# Pairing a minibinder with the strands of a DUF306 domain

The DUF306 domain-containing protein from Cereibacter changlensis posed a mixed chemical problem. Its binding site spread across strands and loops, where nonpolar side chains lay among charged ones and backbone groups needed hydrogen-bond partners. A binder had to cover the greasy surface without stranding the polar groups.

Target sequence: MTGMPYPKSVSVIRGEERLTGCGGDPLSLLQGDWQVTRLEGMPSSGLTLEVAGDRLAGRSACNRYTTALTLTGETLTVAAPAATRMACPAAAMQTEAAFSALLGRVSGFDLGSDGALLLLGEGKELLRATR

Starting minibinder, 66 residues: QEIYFVTMTNEELDKFESGEPMYFDEYGNVLPKPEPGSLAVRLPPSEKKFKRDGETQTLKIEVKDN

Computed backbone of the complex, before any changes:
Amino acid sequence: MTGMPYPKSVSVIRGEERLTGCGGDPLSLLQGDWQVTRLEGMPSSGLTLEVAGDRLAGRSACNRYTTALTLTGETLTVAAPAATRMACPAAAMQTEAAFSALLGRVSGFDLGSDGALLLLGEGKELLRATR
Amino acid sequence: QEIYFVTMTNEELDKFESGEPMYFDEYGNVLPKPEPGSLAVRLPPSEKKFKRDGETQTLKIEVKDN
């Protein structure tokens, strides 16, 4: 099945006709705690994605954030995060700002063959994470 | 594993057969948007079509874990 991944296989049946496809709740594939390893192709650290239901939280460098995930059709949206505002070294603040801005550009997701989570937007990988 | 019986209008079935995802509540009714706990189903686009009989069609959906 091409496109956004689904957690389950389905058979749809009516009379003698049987078609196969995919189904379930795609948000179930996002569940758990992820370590962000790349931002727009650049290695990263200090960023996590902690997904529970439709809630997303984690560390954004030296602060913690929380936000919501919404799946409309096959479009994933991340709401603007609310975050703590501890003073941080300049590099950490730049990473935090880049990460926060990146989340607003997300429109989908995929899973790599190695099980990595890819957050997608603008036709490309924006972020890569592992668990 | 799990079995659902769903009901769709012919218009909804046309969309479903074209490859658009469909969302169902626990009673097998089409939802306009996904909700927590809803069943989402997508078929690859296919030249095969389910036979229409009347204004709505009831389909069986068998769901299994990957």

All structures and outcomes here came from computation, not from laboratory measurement. Each step was made on, and compared with, the working design, meaning the best one so far.

## Step 1: P34E/E62D

The predicted effect of P34E/E62D on binding was neutral. In a binder loop, E34 replaced a proline that hardly reached the target and put negative charge near target D25. On the binder's fourth strand, the shorter D62 kept its backbone hydrogen bond to target S11 but lost the packing on I13 and the salt bridge to R18. Neither replacement was kept.

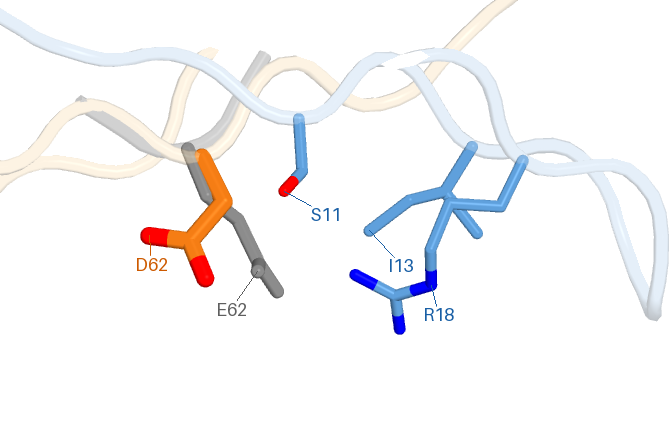
E62D beside target S11, I13 and R18, with the old side chain gray, the new one orange and target residues blue. These views use one predicted model apiece and draw its polar contacts as dashes; only those that persist from model to model count as bonds in the text.

## Step 2: A40W/R42L

The A40W/R42L variant was predicted to perform on par with the working design, and was set aside. On the binder's third strand, W40 added packing against target G24, D25, P26 and L71. L42 still touched target M1 and Y6 but lacked arginine's salt bridge to E74 and hydrogen bond to the T2 backbone. A gain may have offset a loss.

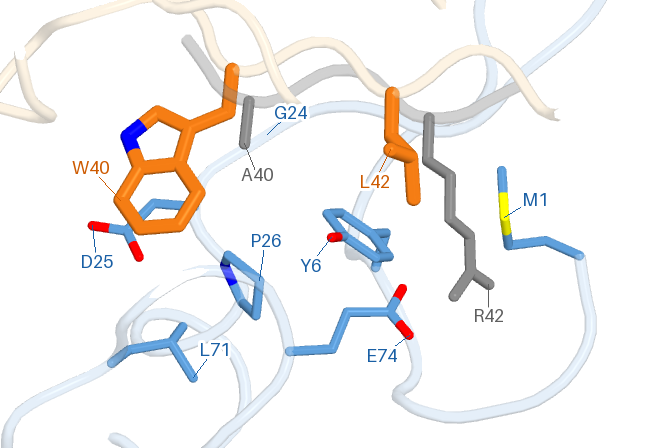
A40W and R42L with target M1, Y6, G24, D25, P26, L71 and E74.

## Step 3: P44E

P44E stabilized the modelled complex. The proline, in the loop after the third strand, had touched only target M1. Glutamate also packed on T20 and G21 and formed hydrogen bonds with T20, including one between backbones. Proline has no amide hydrogen to donate, so removing it probably let the backbone pairing extend. E44 entered the working design.

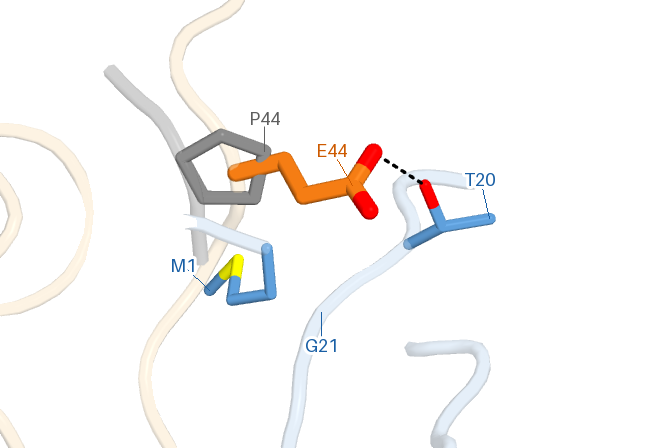
P44E with target M1, T20 and G21.

## Step 4: K60R/K64S

In the predictions, K60R/K64S looked like a wash and was dropped. Both fourth-strand positions kept their backbone hydrogen bonds, 60 to target I13 and 64 to S9, and arginine packed on I13 as lysine had.

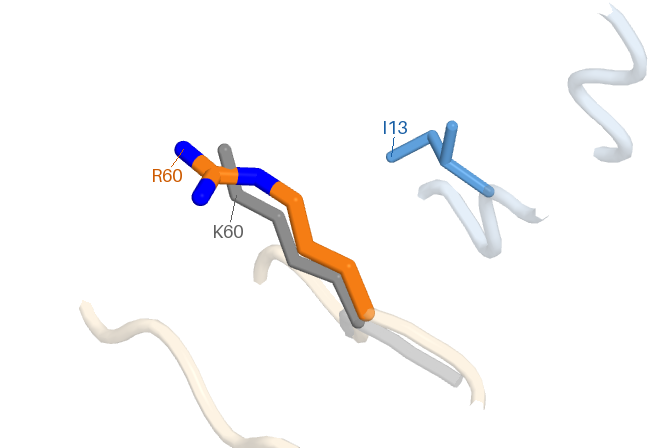
K60R beside target I13.

## Step 5: E44P/D65R

E44P/D65R weakened predicted binding and was discarded. Restoring proline removed the contacts with target T20 and G21, while R65 lost the salt bridge that aspartate had made to target K8. Neighboring binder N66 also lost contacts with target Y6 and P7. Step 3 suggested that proline explained at least part of the decline, leaving the cost of D65R unknown.

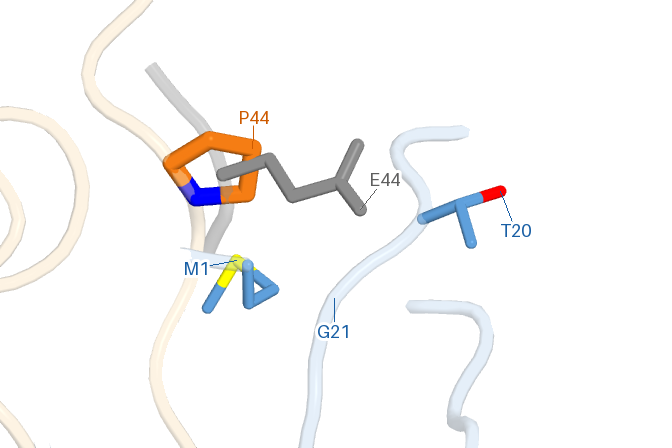
E44P with target M1, T20 and G21.

## Step 6: K60E/E62D

The K60E/E62D variant kept its predicted affinity but was not adopted. Despite the charge reversal, E60 still paired with and packed on target I13. D62 again gave up I13 packing and the R18 salt bridge, suggesting that these contacts were dispensable while the backbone bond to S11 held.

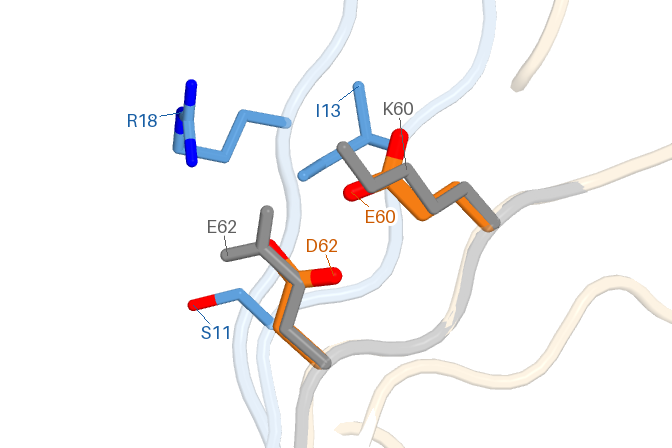
K60E and E62D with target S11, I13 and R18.

## Step 7: F16L/K60E

The computed effect of F16L/K60E was neutral, so the working design stood. In the binder's first helix, the smaller L16 lost phenylalanine's contact with target V12, and E60 held I13 only through the backbone. Binder L43, F50 and L59 still covered V12, which may have made the ring expendable.

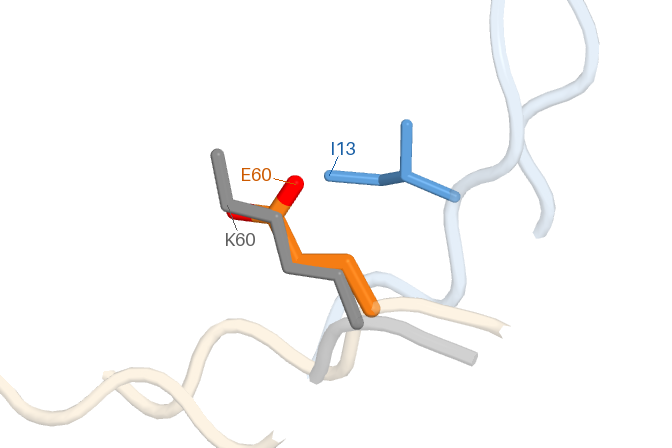
K60E beside target I13.

## Step 8: K64S

Alone, K64S performed on par with the working design in the model and was not retained. Serine preserved the backbone bond to target S9, an interaction that did not need lysine's length or charge.

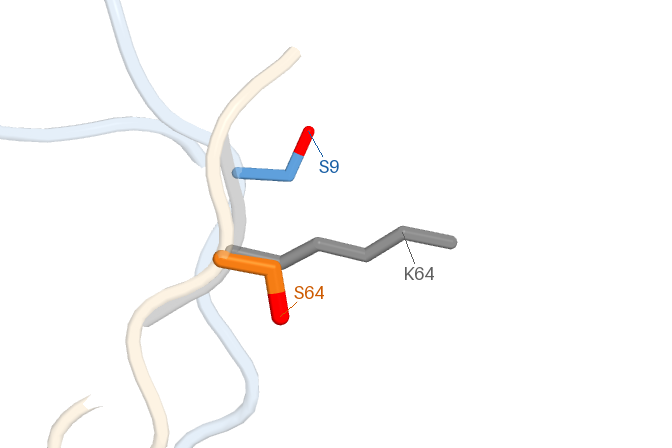
K64S beside target S9.

## Step 9: A40S/K64N

A40S/K64N left the predicted stability of the complex unchanged and was set aside. The backbone bonds from binder 40 to target G24 and from 64 to S9 survived. Binder N66 lost contacts with target P7 and S9 without evident cost, hinting that the tail contributed little.

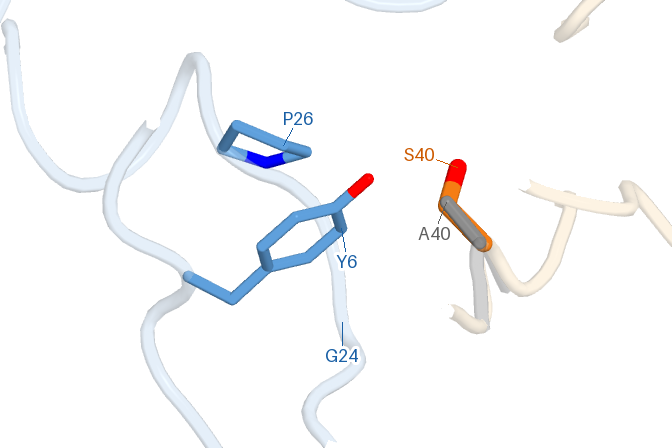
A40S with target Y6, G24 and P26.

## Step 10: K60R

By itself, K60R looked no better or worse in the predictions and was dropped. Arginine reproduced lysine's backbone bond and packing with target I13 and found no new partner.

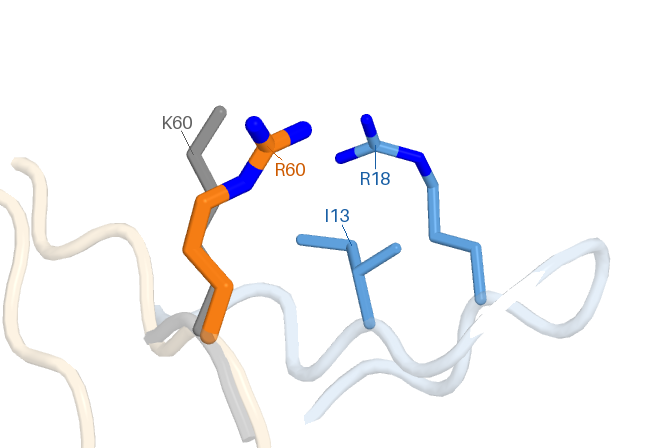
K60R with target I13 and R18.

## Step 11: R42Q

R42Q weakened modelled binding and was discarded. Glutamine kept the backbone pairing with target C22 and hydrogen-bonded to Y6 and E74, but lost the E74 salt bridge, the bond to T2 and the packing on M1 and E74. Binder E44 also came off M1.

Arginine's reach and charge apparently both suited this spot. Leucine had been tolerated in step 2 without the charge, but it had kept the M1 contact and had come with W40, either of which might have compensated.

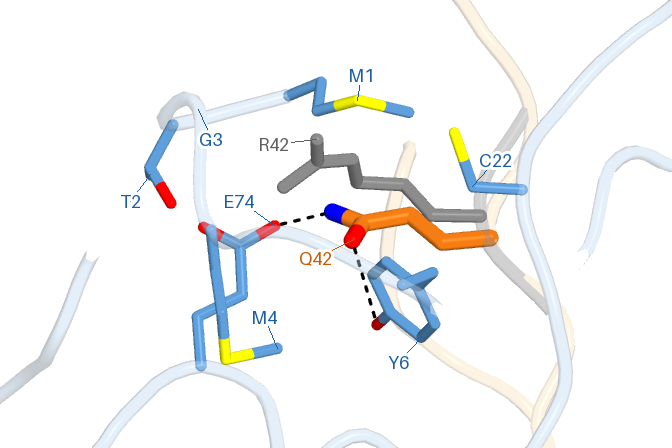
R42Q with target M1, T2, Y6, C22 and E74.

## Step 12: K48R

The K48R variant kept its computed affinity and was not adopted. This binder loop residue still packed on target L19 and gained packing and a salt bridge with E17. Exposed ion pairs compete with water, which may explain the lack of benefit.

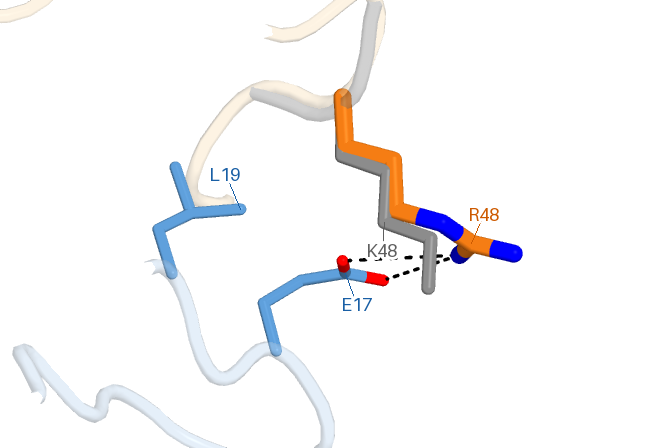
K48R with target E17 and L19.

## Step 13: L43E/E44I

The predicted effect of L43E/E44I was a reduction in binding, so both were discarded. Binder L43 had packed on target V12 and L19; glutamate lost V12 and put a charge against nonpolar L19. I44 kept its packing and the backbone bond to target T20 but lost the additional hydrogen bond. A carboxylate in a greasy patch was a plausible cause, though the replacements were not separated.

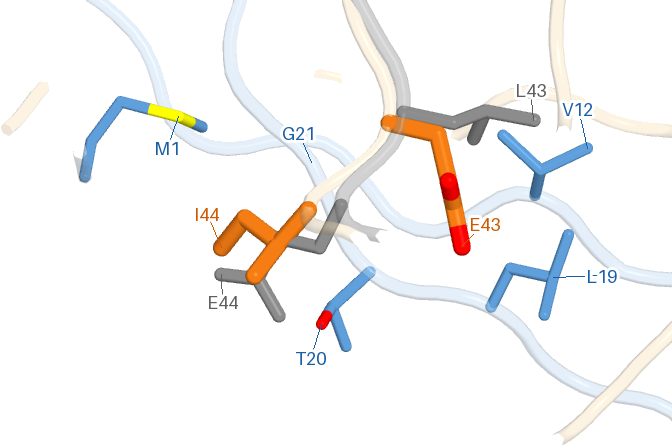
L43E and E44I with target M1, V12, L19, T20 and G21.

## Step 14: R52Y/V63Y

R52Y/V63Y was predicted to perform worse than the working design and was dropped. Binder loop position 52 only grazed target R14, before and after. On the fourth strand, Y63 kept valine's packing on target K8 and V10 and also reached G23 and G24. Elsewhere, binder R42 came off target Y6 and F50 off I13, while other contacts formed. The ring may have shifted the fit, but the contacts gave no clear explanation.

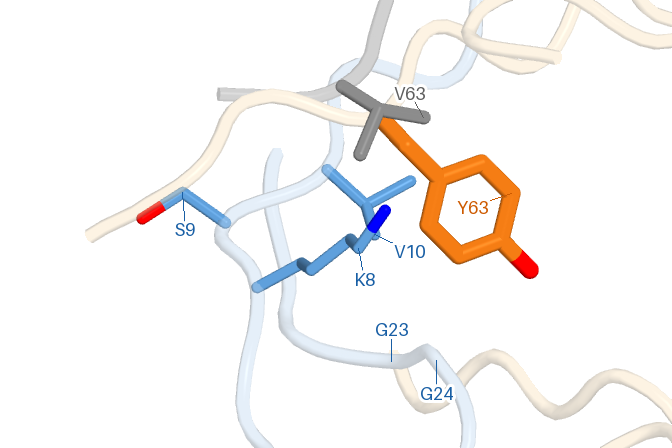
V63Y with target K8, S9, V10, G23 and G24.

## Step 15: I61L/E62K

I61L/E62K stabilized the predicted complex, and both joined the working design. Leucine packed on target V10 and V12, as isoleucine had. K62 kept the S11 backbone bond and I13 packing but exchanged the R18 salt bridge for a nearby like charge. These contacts did not explain the gain. Leucine may have fitted better, but neither replacement was tested alone.

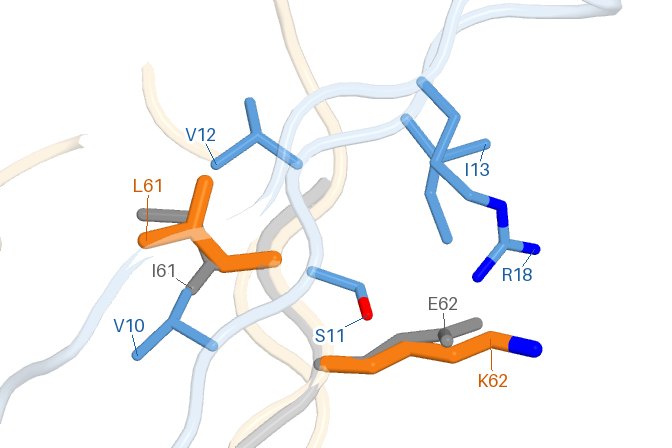
I61L and E62K with target V10, S11, V12, I13 and R18.

## Step 16: P34Y/K62E

In the model, P34Y/K62E looked like an improvement, and both were carried forward. Where proline had only skimmed the target, Y34 packed on target D25, P26, L27 and L71, hydrogen-bonded to D25 and paired with the L71 backbone. E62 restored the salt bridge to target R18.

Tyrosine was the likelier contributor, since losing that bridge had been tolerated before, but it was not isolated. Glutamate had made no such contacts at 34 in step 1, suggesting that this patch needed more than the removal of proline.

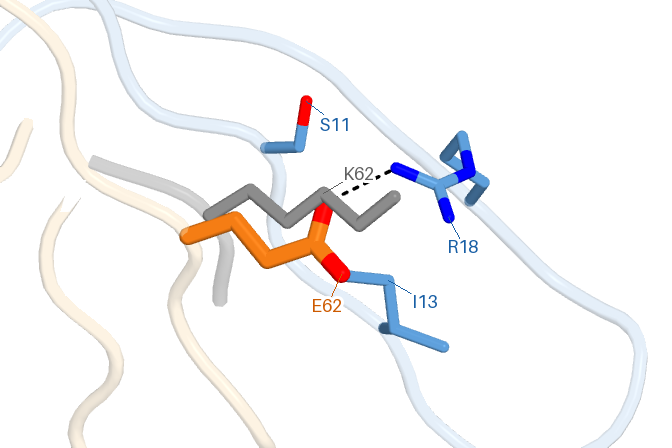
K62E with target S11, I13 and R18.

## Step 17: L43I/K60R

L43I/K60R left predicted binding unchanged and was not kept. Isoleucine preserved the nonpolar contact with target V12 and L19 and also touched T20, while R60 retained the backbone bond to I13.

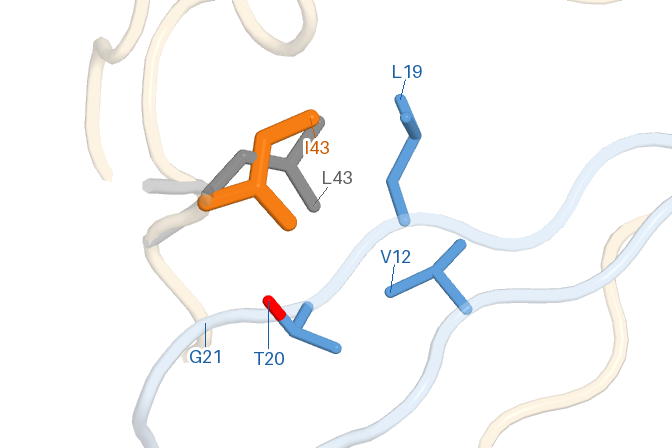
L43I with target V12, L19, T20 and G21.

## Step 18: K64S

On this working design, the K64S variant again kept its expected affinity and was set aside. Serine lost lysine's packing on target S9 but maintained the backbone bond.

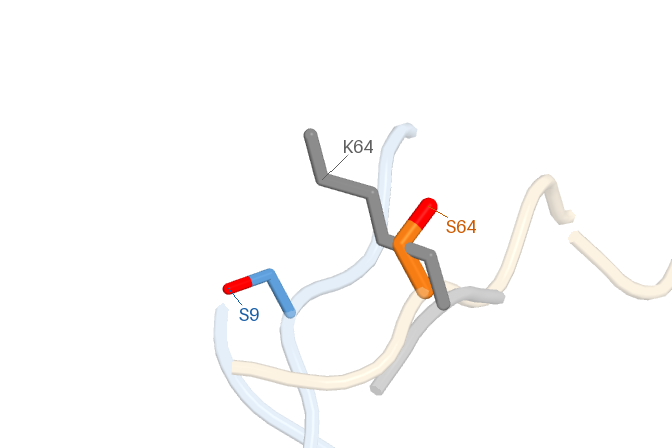
K64S beside target S9.

## Step 19: K60R

The computed effect of K60R was again neutral, and lysine stayed. Arginine added packing on target I13 to the existing backbone bond, while binder P21 came off target E74 and K48 off L19.

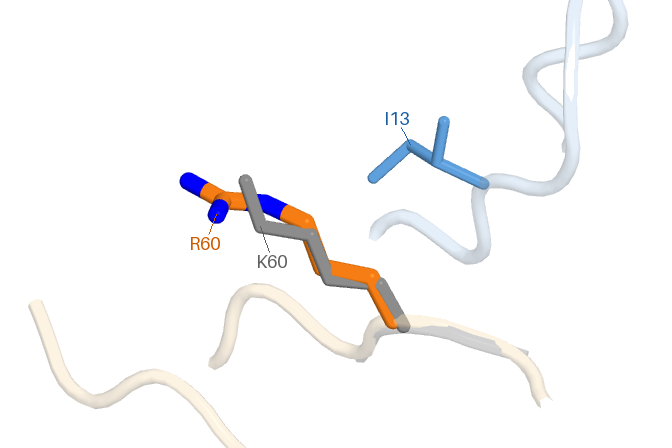
K60R beside target I13.

## The resulting design

The best design came from step 16 and differed from the start by P34Y/P44E/I61L. Its predicted binding was far better than the starting design's, and its interface was modelled with confidence.

Final sequence: QEIYFVTMTNEELDKFESGEPMYFDEYGNVLPKYEPGSLAVRLEPSEKKFKRDGETQTLKLEVKDN

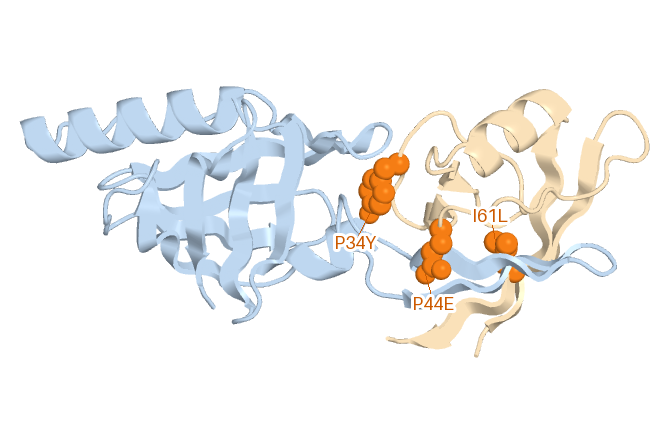
The whole final complex, with the target pale blue, the binder pale orange and side chains that differ from the start as orange spheres.

## What the predictions favored

The predictions favored backbone pairing along two stretches of the target: binder 60, 62 and 64 against I13, S11 and S9, and binder 40, 42 and 44 against G24, C22 and T20. Side chains at 60 and 64 varied freely among those tried, whereas at 44 glutamate was preferred to proline.

Between these stretches, target V10, V12 and L19 suited nonpolar cover from leucine or isoleucine at binder 43, leucine at 61, and the unvaried F50 and L59. Arginine at 42 suited the region around target M1, Y6 and E74. Tyrosine at 34, adopted alongside E62, offered both a ring and a hydrogen bond to the patch at D25, P26, L27 and L71.

The choices to avoid were proline at 44 and glutamine at 42, with caution about the combinations L43E/E44I, R52Y/V63Y and E44P/D65R. Extra contacts alone were no guarantee of better predicted binding, and salt bridges to target E17 and R18 appeared optional.